Scientist: The target is a TH1 domain-containing protein from Mesangiospermae: MSRFQSNRRLEKDQPIYDDDNDDTASPETRDNGQSNGGIQNNTLFSKDYVNVRSRSYLMKILSKQGDSKVLFADKVLKFTGSGKMKHRILLITDFAIYVVDPDCDALKRRIALAAVEKLSLSELGDNFFAIIIPTEYDILMASTRKAEIVNALVEATKSASDYELDVLHSNRFEYNAAADLVKVVQFEEVEGGVKTRIGRK

The starting design is a 77-residue minibinder: MKAEEIEEALLAEIGDPDQRRLVEITVKLLASGKMSSKQGDSTFFTGLNNRYAKSPPKALELAEEVVKQVEKERAAQ

Structure prediction before any mutation:
């Protein structure tokens, strides 16, 4: 079965999951987070580096999807299938991962934690990680807070599914970036750091 | 129909083992009360409808029905 048949989905009140293309902010996103502010939420947000409660569009996105308990929030880099880097806000709740475009206040993906199979990381000190989602396309991201993200995902997944999230370390791993597009990520320790190469398989 | 029977009908409409597993986990979380009905709807919408091929309309209908029936059964406890 092809993992990618069409970028167009006609579903009420849900986002179009097309964050793997080199799109300029798509107006076709159905999850419009620009609704009124002021969602009251007395839940403390752990590891919130973007002040989610003060950003009404983020609170609206969460409320619209039924989520409220934020375990992690920060800016990250998300890598596209063409190799471009996009700035995103990554939110982790007790049931889902959100990928949000802060430039157009739009939800790009909501990934159920129950759908996550594993995380792929290097054995080195780089900032890259891949989230492997067999029912969808995978995601390659980079963050200086990689360790906190991994911990949040592992702990949330234990409570949110019967499956234990695998955390695999390898200096070469693959991910399915889009339909018929498998990317290979390779890491090499070099003078002064880690050299990372991302290529098509 | 009981939630269990609706779940079985839903699983019969899904051939992808990863999607079937997602359904089983989600219904369990809904039945235990850990996951709200709204979260269940969101989970099914993305897990069954966006893998770049839509699930059959019957599967999407059954997914909506199972969320409602689980909520109803929990409310009756």
């Amino acid at each position: 079965m092809s993992r990618f048949q069409s970028n167009r989905r006609l579903e009420k009140d849900q986002p179009i999951y097309d964050d793997d293309n080199d799109d300029t902010a798509s107006p076709e996103t159905r999850d419009n987070g620009q609704s009124n502010g002021g969602i009251q939420n007395n839940t403390l947000f752990s590891k919130d580096y973007v002040n989610v409660r003060s950003r009404s569009y983020l609170m609206k996105i969460l409320s619209k999807q039924g989520d409220s308990k934020v375990l992690f929030a920060d800016k990250v880099l998300k890598f596209t299938g063409s190799g471009k880097m996009k700035h995103r806000i990554l939110l982790i709740t007790d049931f889902a991962i959100y990928v949000v475009d802060p430039d157009c206040d739009a939800l790009k993906r909501r990934i159920a934690l129950a759908a996550v199979e594993k995380l792929s990381l290097s054995e080195l000190g780089d900032n890259f990680f891949a989230i492997i989602i067999p029912t969808e396309y995978d995601i390659l991201m980079a963050s200086t807070r990689k360790a906190e993200i991994v911990n949040a995902l592992v702990e949330a997944t234990k409570s949110a599914s019967d499956y234990e999230l695998d955390v695999l370390h390898s200096n070469r791993f693959e991910y399915n970036a889009a339909a018929d597009l498998v990317k290979v990520v390779q890491f090499e320790e070099v003078e002064g750091g880690v050299k990372t190469r991302i290529g098509r398989k | 129909m009981k939630a269990e029977e609706i779940e079985e009908a839903l699983l019969a409409e899904i051939g992808d083992p990863d999607q079937r597993r997602l359904v089983e986990i989600t219904v369990k979380l809904l039945a235990s009360g850990k996951m709200s009905s709204k979260q269940g709807d969101s989970t099914f919408f993305t897990g069954l409808n966006n893998r770049y091929a839509k699930s059959p309309p019957k599967a999407l209908e059954l997914a909506e029905e199972v969320v409602k029936q689980v909520e109803k059964e929990r409310a009756a406890q």

How does it sit?

Colleague: All structures and binding outcomes here are computed predictions, not experimental findings. The binder's helix 2 lies against target F95, A114 and Y163, while helix 3 hydrogen-bonds to the target's S63 to D67 stretch. Each candidate makes replacements in the incumbent, the best binder so far.

Scientist: If S42->P and L60->A were the only differences, would binding remain the same?

Colleague: No, predicted binding falls sharply. In helix 3, S42 hydrogen-bonds to target Q65, while L60 in helix 4 has no lasting contact. The candidate has no reliable pose. Proline removes the hydroxyl and may distort the helix, though neither replacement is isolated.

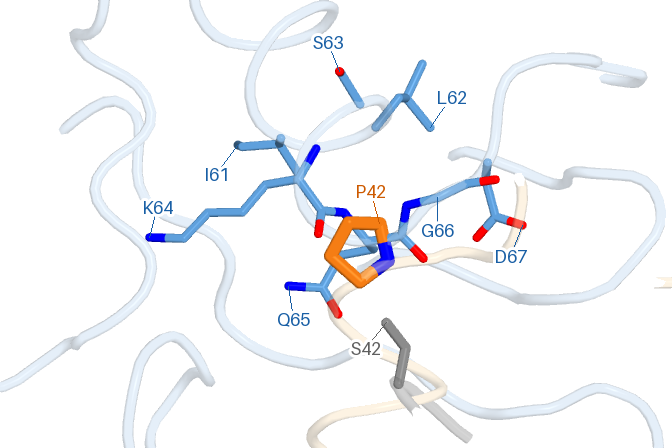
S42->P is overlaid on the earlier pose near target K64, Q65 and G66, with the old side chain gray, the new orange and the target blue. These views use one predicted model apiece and draw its polar contacts as dashes; the text follows the consensus of the predictions, so the two can differ.

Scientist: What do K38->E, S42->N, F45->A and Y52->F do to complex formation?

Colleague: It is predicted to be strongly disfavoured. The binder shifts, and in helix 3, E38 loses lysine's hydrogen bond to the target S63 backbone, while A45 loses target Q14. N42 still bonds to target Q65, but not its backbone. Loop residue F52 adds target R109 and E136 to its packing, apparently without compensating.

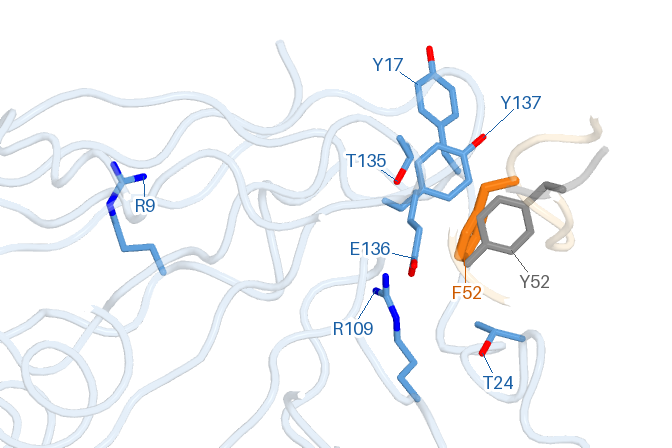
Y52->F is shown with target R109, E136 and Y137.

Scientist: Is the candidate with R21->V, I25->E, K38->Y and T43->D worse than the incumbent?

Colleague: Yes, it is predicted to bind far worse, and cannot be placed with confidence. R21 and I25 in helix 2 originally rest against target Y163, and T43 in helix 3 against target A112. Carboxylates at 25 and 43 may suit those nonpolar contacts poorly.

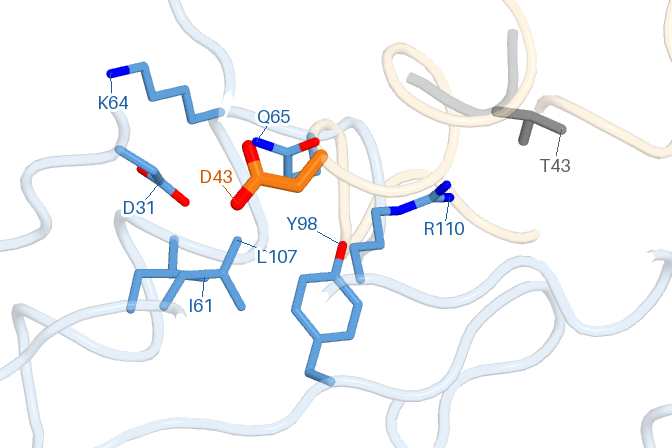
T43->D is overlaid on the earlier pose near target Q65, L107 and R110.

Scientist: Do I25->V and A53->Y give the target a stronger partner?

Colleague: No, a roughly equivalent one is predicted, so the incumbent stays. The smaller V25 keeps target A114 and trades target Y163 for S161. Loop position 53, previously just grazing target R9, now meets target T135 and E136. The pose shifts, and binder K28 stops packing against target D162.

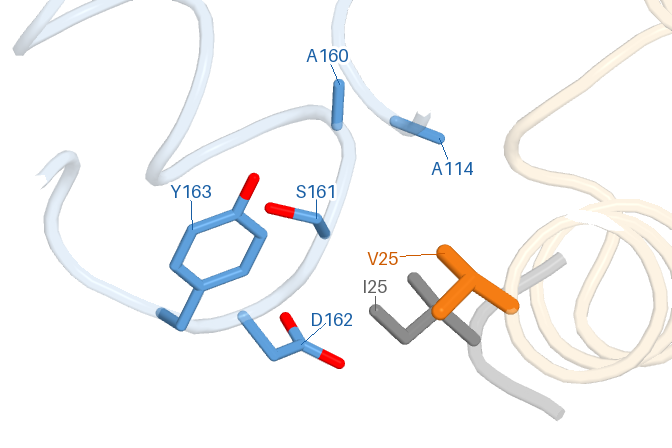
I25->V is shown with target A114, S161 and Y163.

Scientist: With only I25->Y and L29->F, would binding stay the same?

Colleague: No, a large decrease is predicted, with no dependable pose. In helix 2, I25 fits against target A114 and Y163, and L29 against target F95 and A160. Two aromatic rings may be too bulky there.

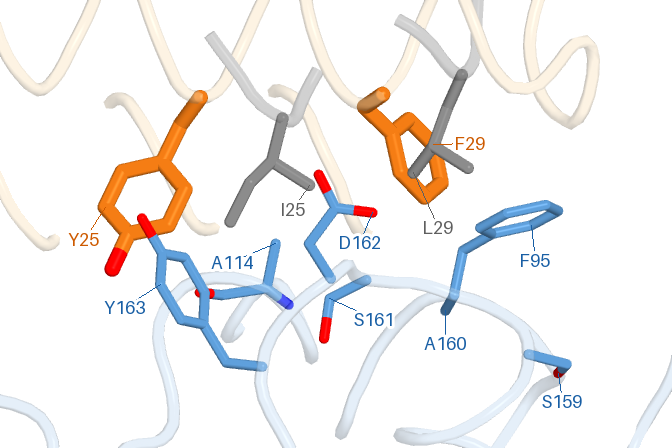
I25->Y and L29->F are overlaid on the earlier pose near target F95, A114 and Y163.

Scientist: Predict how D16->H, I25->V, K28->Y and Q39->K affect complex formation.

Colleague: It is expected to be heavily disfavoured, and placement is uncertain. Loop residue D16 has no stable contact, but K28 in helix 2 forms a salt bridge with target D162, and Q39 in helix 3 hydrogen-bonds to target G66 and D67. Since V25 is tolerated alongside Y53, disrupting these polar links is the likelier cause.

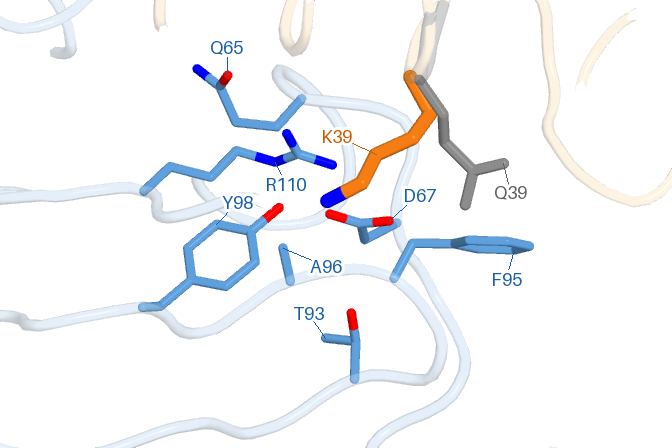
Q39->K is overlaid on the earlier pose near target D67 and F95.

Scientist: Is binding worse with I25->F, N49->Y, Y52->L and L60->R?

Colleague: Yes, far worse in the prediction, with no trustworthy pose. Loop residue N49 and helix residue L60 have no persistent contacts to lose. F25 may crowd target A114, and L52 lacks the ring that lies against target Y137.

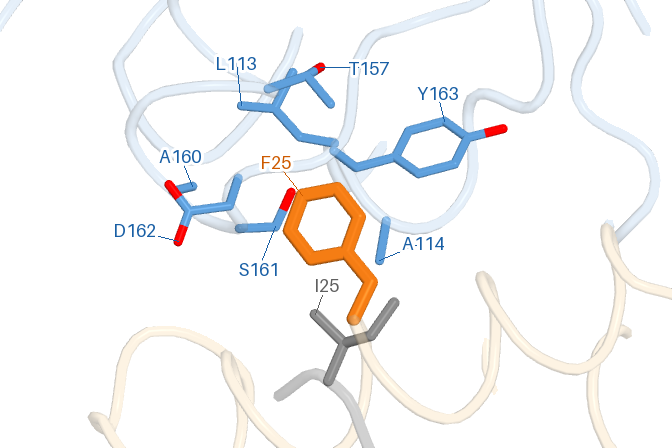
I25->F is shown with target A114, A160 and Y163.

Scientist: Could you check whether D18->R, T43->V, N50->P and Y52->F make a stronger partner?

Colleague: A much weaker one is predicted. D18 in helix 2 originally touches target P134, T43 target A112, and loop residues N50 and Y52 target Y17 and Y137. The replacements reverse a charge, remove two hydroxyls and constrain the loop, but without a reliable pose the cause is unresolved.

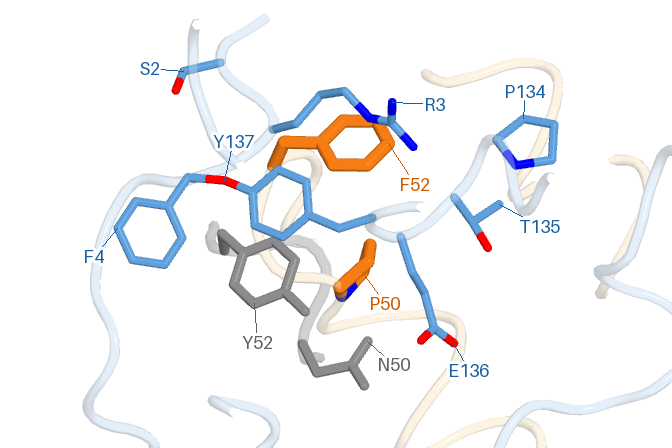
Y52->F and N50->P are overlaid on the earlier pose near target T135, E136 and Y137.

Scientist: If just D18->R and Y52->L changed, would binding hold steady?

Colleague: No, computed binding drops steeply, and no clear pose emerges. The original residues meet target P134 and Y137, so both replacements may disturb the fit against that one target loop. Either could be responsible.

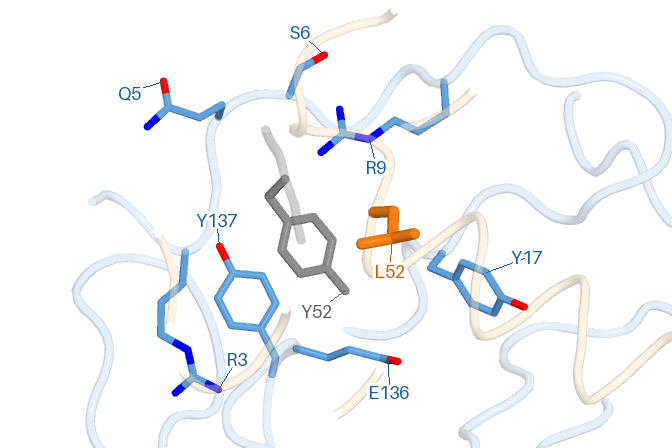
Y52->L is overlaid on the earlier pose near target E136 and Y137.

Scientist: How does complex formation respond to L22->I, I25->V, K38->F and A53->V?

Colleague: It is predicted to be greatly disfavoured, with the binder's position undetermined. L22 in helix 2 covers target A114 and A115, where isoleucine's branching may fit poorly. F38 cannot make a side-chain hydrogen bond to target S63, while A53 has little contact to lose.

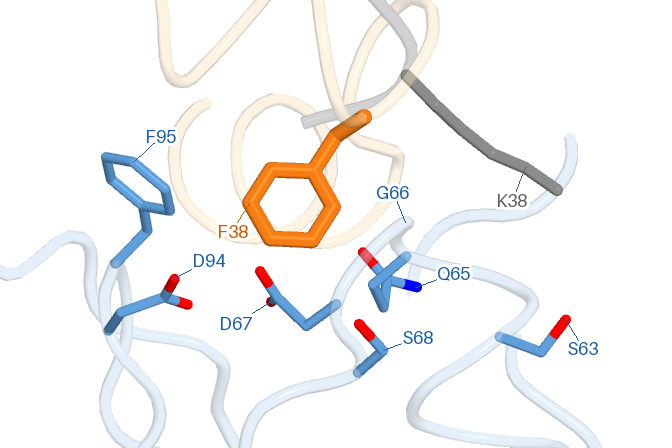
K38->F is overlaid on the earlier pose near target S63, Q65 and G66.

Scientist: Is a candidate carrying R21->I, L22->Y, Q39->I and F45->M a poorer binder?

Colleague: Yes, it is modelled as far poorer, with no convincing pose. All four positions originally touch the target. Y22 may be too large beside target A114, and I39 lacks the amide suited to target G66 and D67.

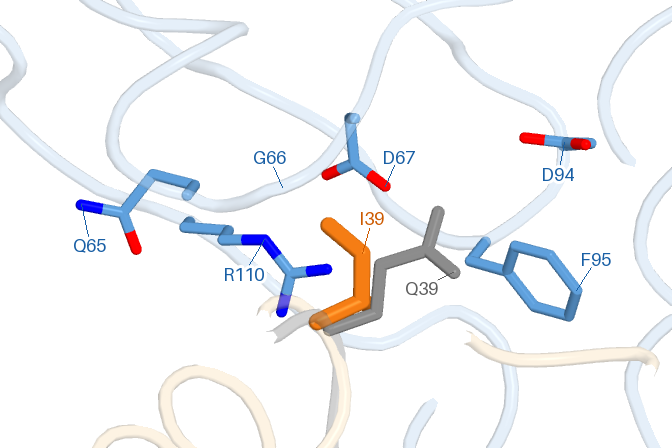
Q39->I is overlaid on the earlier pose near target G66, D67 and F95.

Scientist: Do D16->S and K68->E offer the target a stronger partner?

Colleague: Yes, a stronger one is predicted, and it becomes the incumbent. Position 16 still has no lasting contact, but position 68 in helix 4, previously unengaged, forms a salt bridge with target R9. As the pose shifts, binder D41 also pairs with that arginine and touches target L10, while binder K28 loses its packing against target D162. Charge matching plausibly helps, though the replacements are not separated.

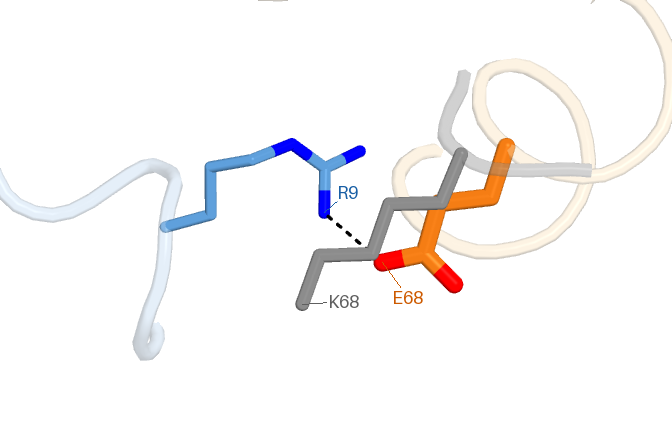
K68->E is shown with target R9.

Scientist: If T43->Y and N49->I were the only differences from this incumbent, would binding be unchanged?

Colleague: No, it is expected to fall greatly, leaving no credible pose. Tyrosine may not fit where the small threonine of helix 3 faces the target, although the loop replacement could also contribute.

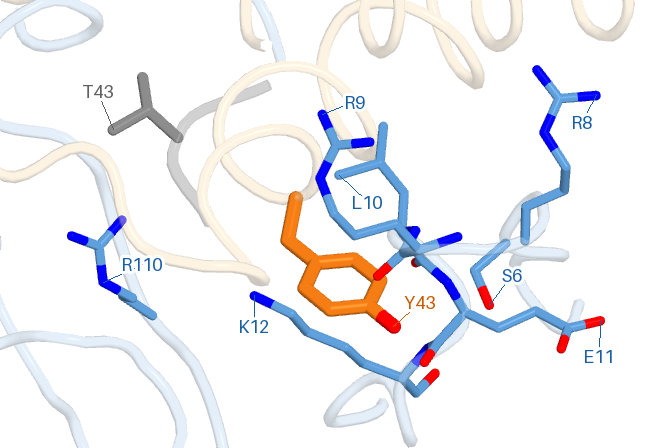
T43->Y is overlaid on the earlier pose near target R9, L10 and R110.

Scientist: Predict the effect of D41->A and F45->R on complex formation.

Colleague: It is predicted to be essentially unaffected, so neither is kept. In helix 3, A41 gives up target R9 and L10, and R45 trades packing against target L10 and Q14 for a hydrogen bond to target Q65. In the shifted pose, binder E64 and E68 also lose bonds to target R9, so those links seem dispensable or compensated.

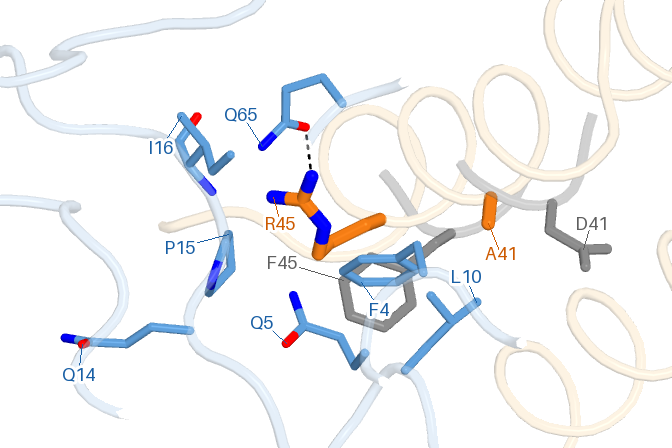
F45->R and D41->A are shown with target L10, Q14 and Q65.

Scientist: Is binding worse with D41->N, Y52->I, L60->Q and E64->N?

Colleague: Yes, it is computed to be much worse. The pose shifts, N41 loses target R9 and L10, and N64 in helix 4 loses both, plus a salt bridge to target R8. Q60 loses a marginal contact, and I52 keeps target Y137 but not T135 or E136. Weakening two patches together may explain it.

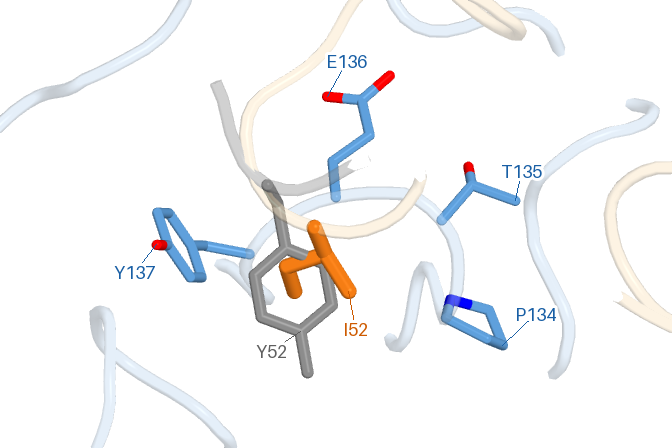
Y52->I is shown with target T135, E136 and Y137.

Scientist: Would D41->K and E61->Q make a stronger partner?

Colleague: No, a weaker one is predicted. D41 loses its salt bridge to target R9, and E61 in helix 4 its bridge to target R8, with neither new residue staying in contact. Since alanine at 41 is tolerated alongside R45, lysine may add repulsion from target R9, or the other lost bridge may matter.

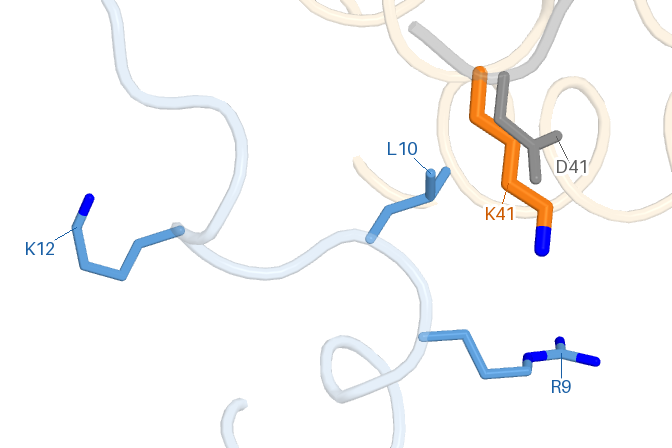
D41->K is shown with target R9, L10 and K12.

Scientist: With D18->H, Q19->L, F45->R and T46->F, would binding remain the same?

Colleague: No, predicted binding increases, and this becomes the incumbent. In helix 2, H18 and L19 retain target P134 and T135. In helix 3, R45 again trades its packing for target Q65, and F46 exchanges a hydrogen bond to the target R110 backbone for packing against target P27, Q65, L107 and R110. The binder shifts: its T43 bonds to target R110, while L22 leaves target A115 and D41 leaves target R9. The new ring may drive the gain, but no candidate isolates it.

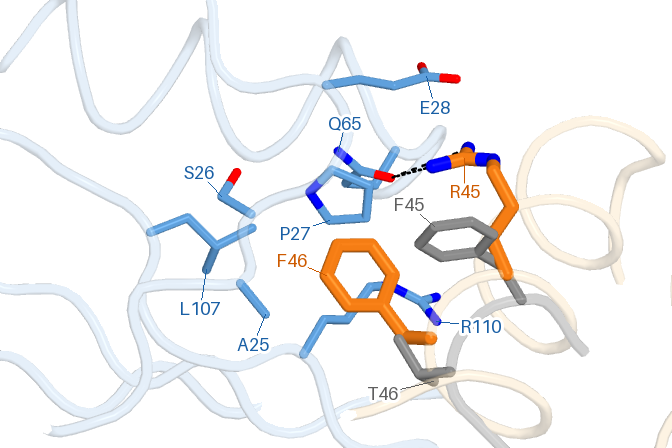
T46->F and F45->R are shown with target P27, Q65, L107 and R110.

Scientist: What happens to complex formation with E24->R and T43->N?

Colleague: It is predicted to stay about the same, so the incumbent stands. Position 24 in helix 2 has no regular contact either way. Despite a shifted pose, N43 keeps the hydrogen bond to target R110 and adds target A112, suggesting that another small, neutral polar residue serves here.

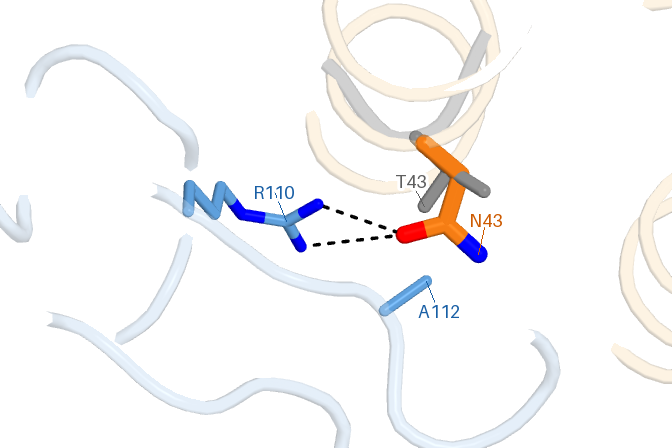
T43->N is shown with target R110 and A112.

Scientist: Which design is best overall?

Colleague: The one carrying D16->S, D18->H, Q19->L, F45->R, T46->F and K68->E. It has a confidently modelled interface and is predicted to bind better than the start: MKAEEIEEALLAEIGSPHLRRLVEITVKLLASGKMSSKQGDSTFRFGLNNRYAKSPPKALELAEEVVEQVEKERAAQ

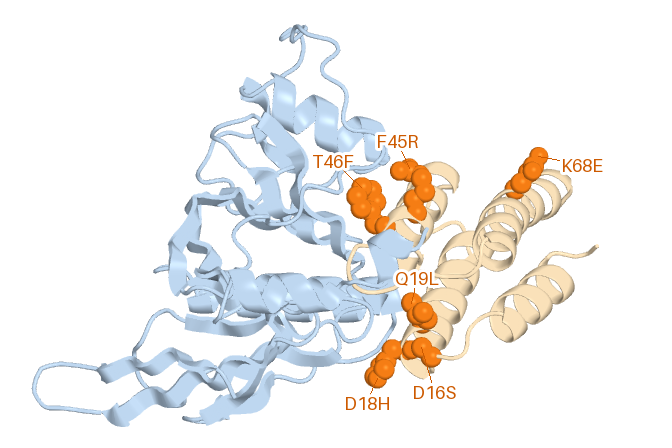
The final complex shows the target in pale blue, the binder in pale orange and side chains that differ from the start as orange spheres.

Scientist: What does this target want from a binder?

Colleague: The predictions favour aliphatic residues at binder positions 22, 25 and 29 against target A114 and F95, and hydrogen bonds from binder K38, Q39 and S42 to the target's S63 to D67 stretch. They favour a small, neutral polar residue at binder 43 beside target R110. The best design also places R45 at target Q65, an aromatic F46 against target P27 and L107, and Y52 along target T135 to Y137. Binder acids facing target R8 and R9 may help, though those contacts vary with the pose.

They disfavour candidates with aromatic rings at binder 22, 25, 29, 38 or 43, proline at 42 or 50, aliphatic residues at 52, or loss of the amide at 39. Every candidate combines replacements, so these preferences for individual positions remain inferences.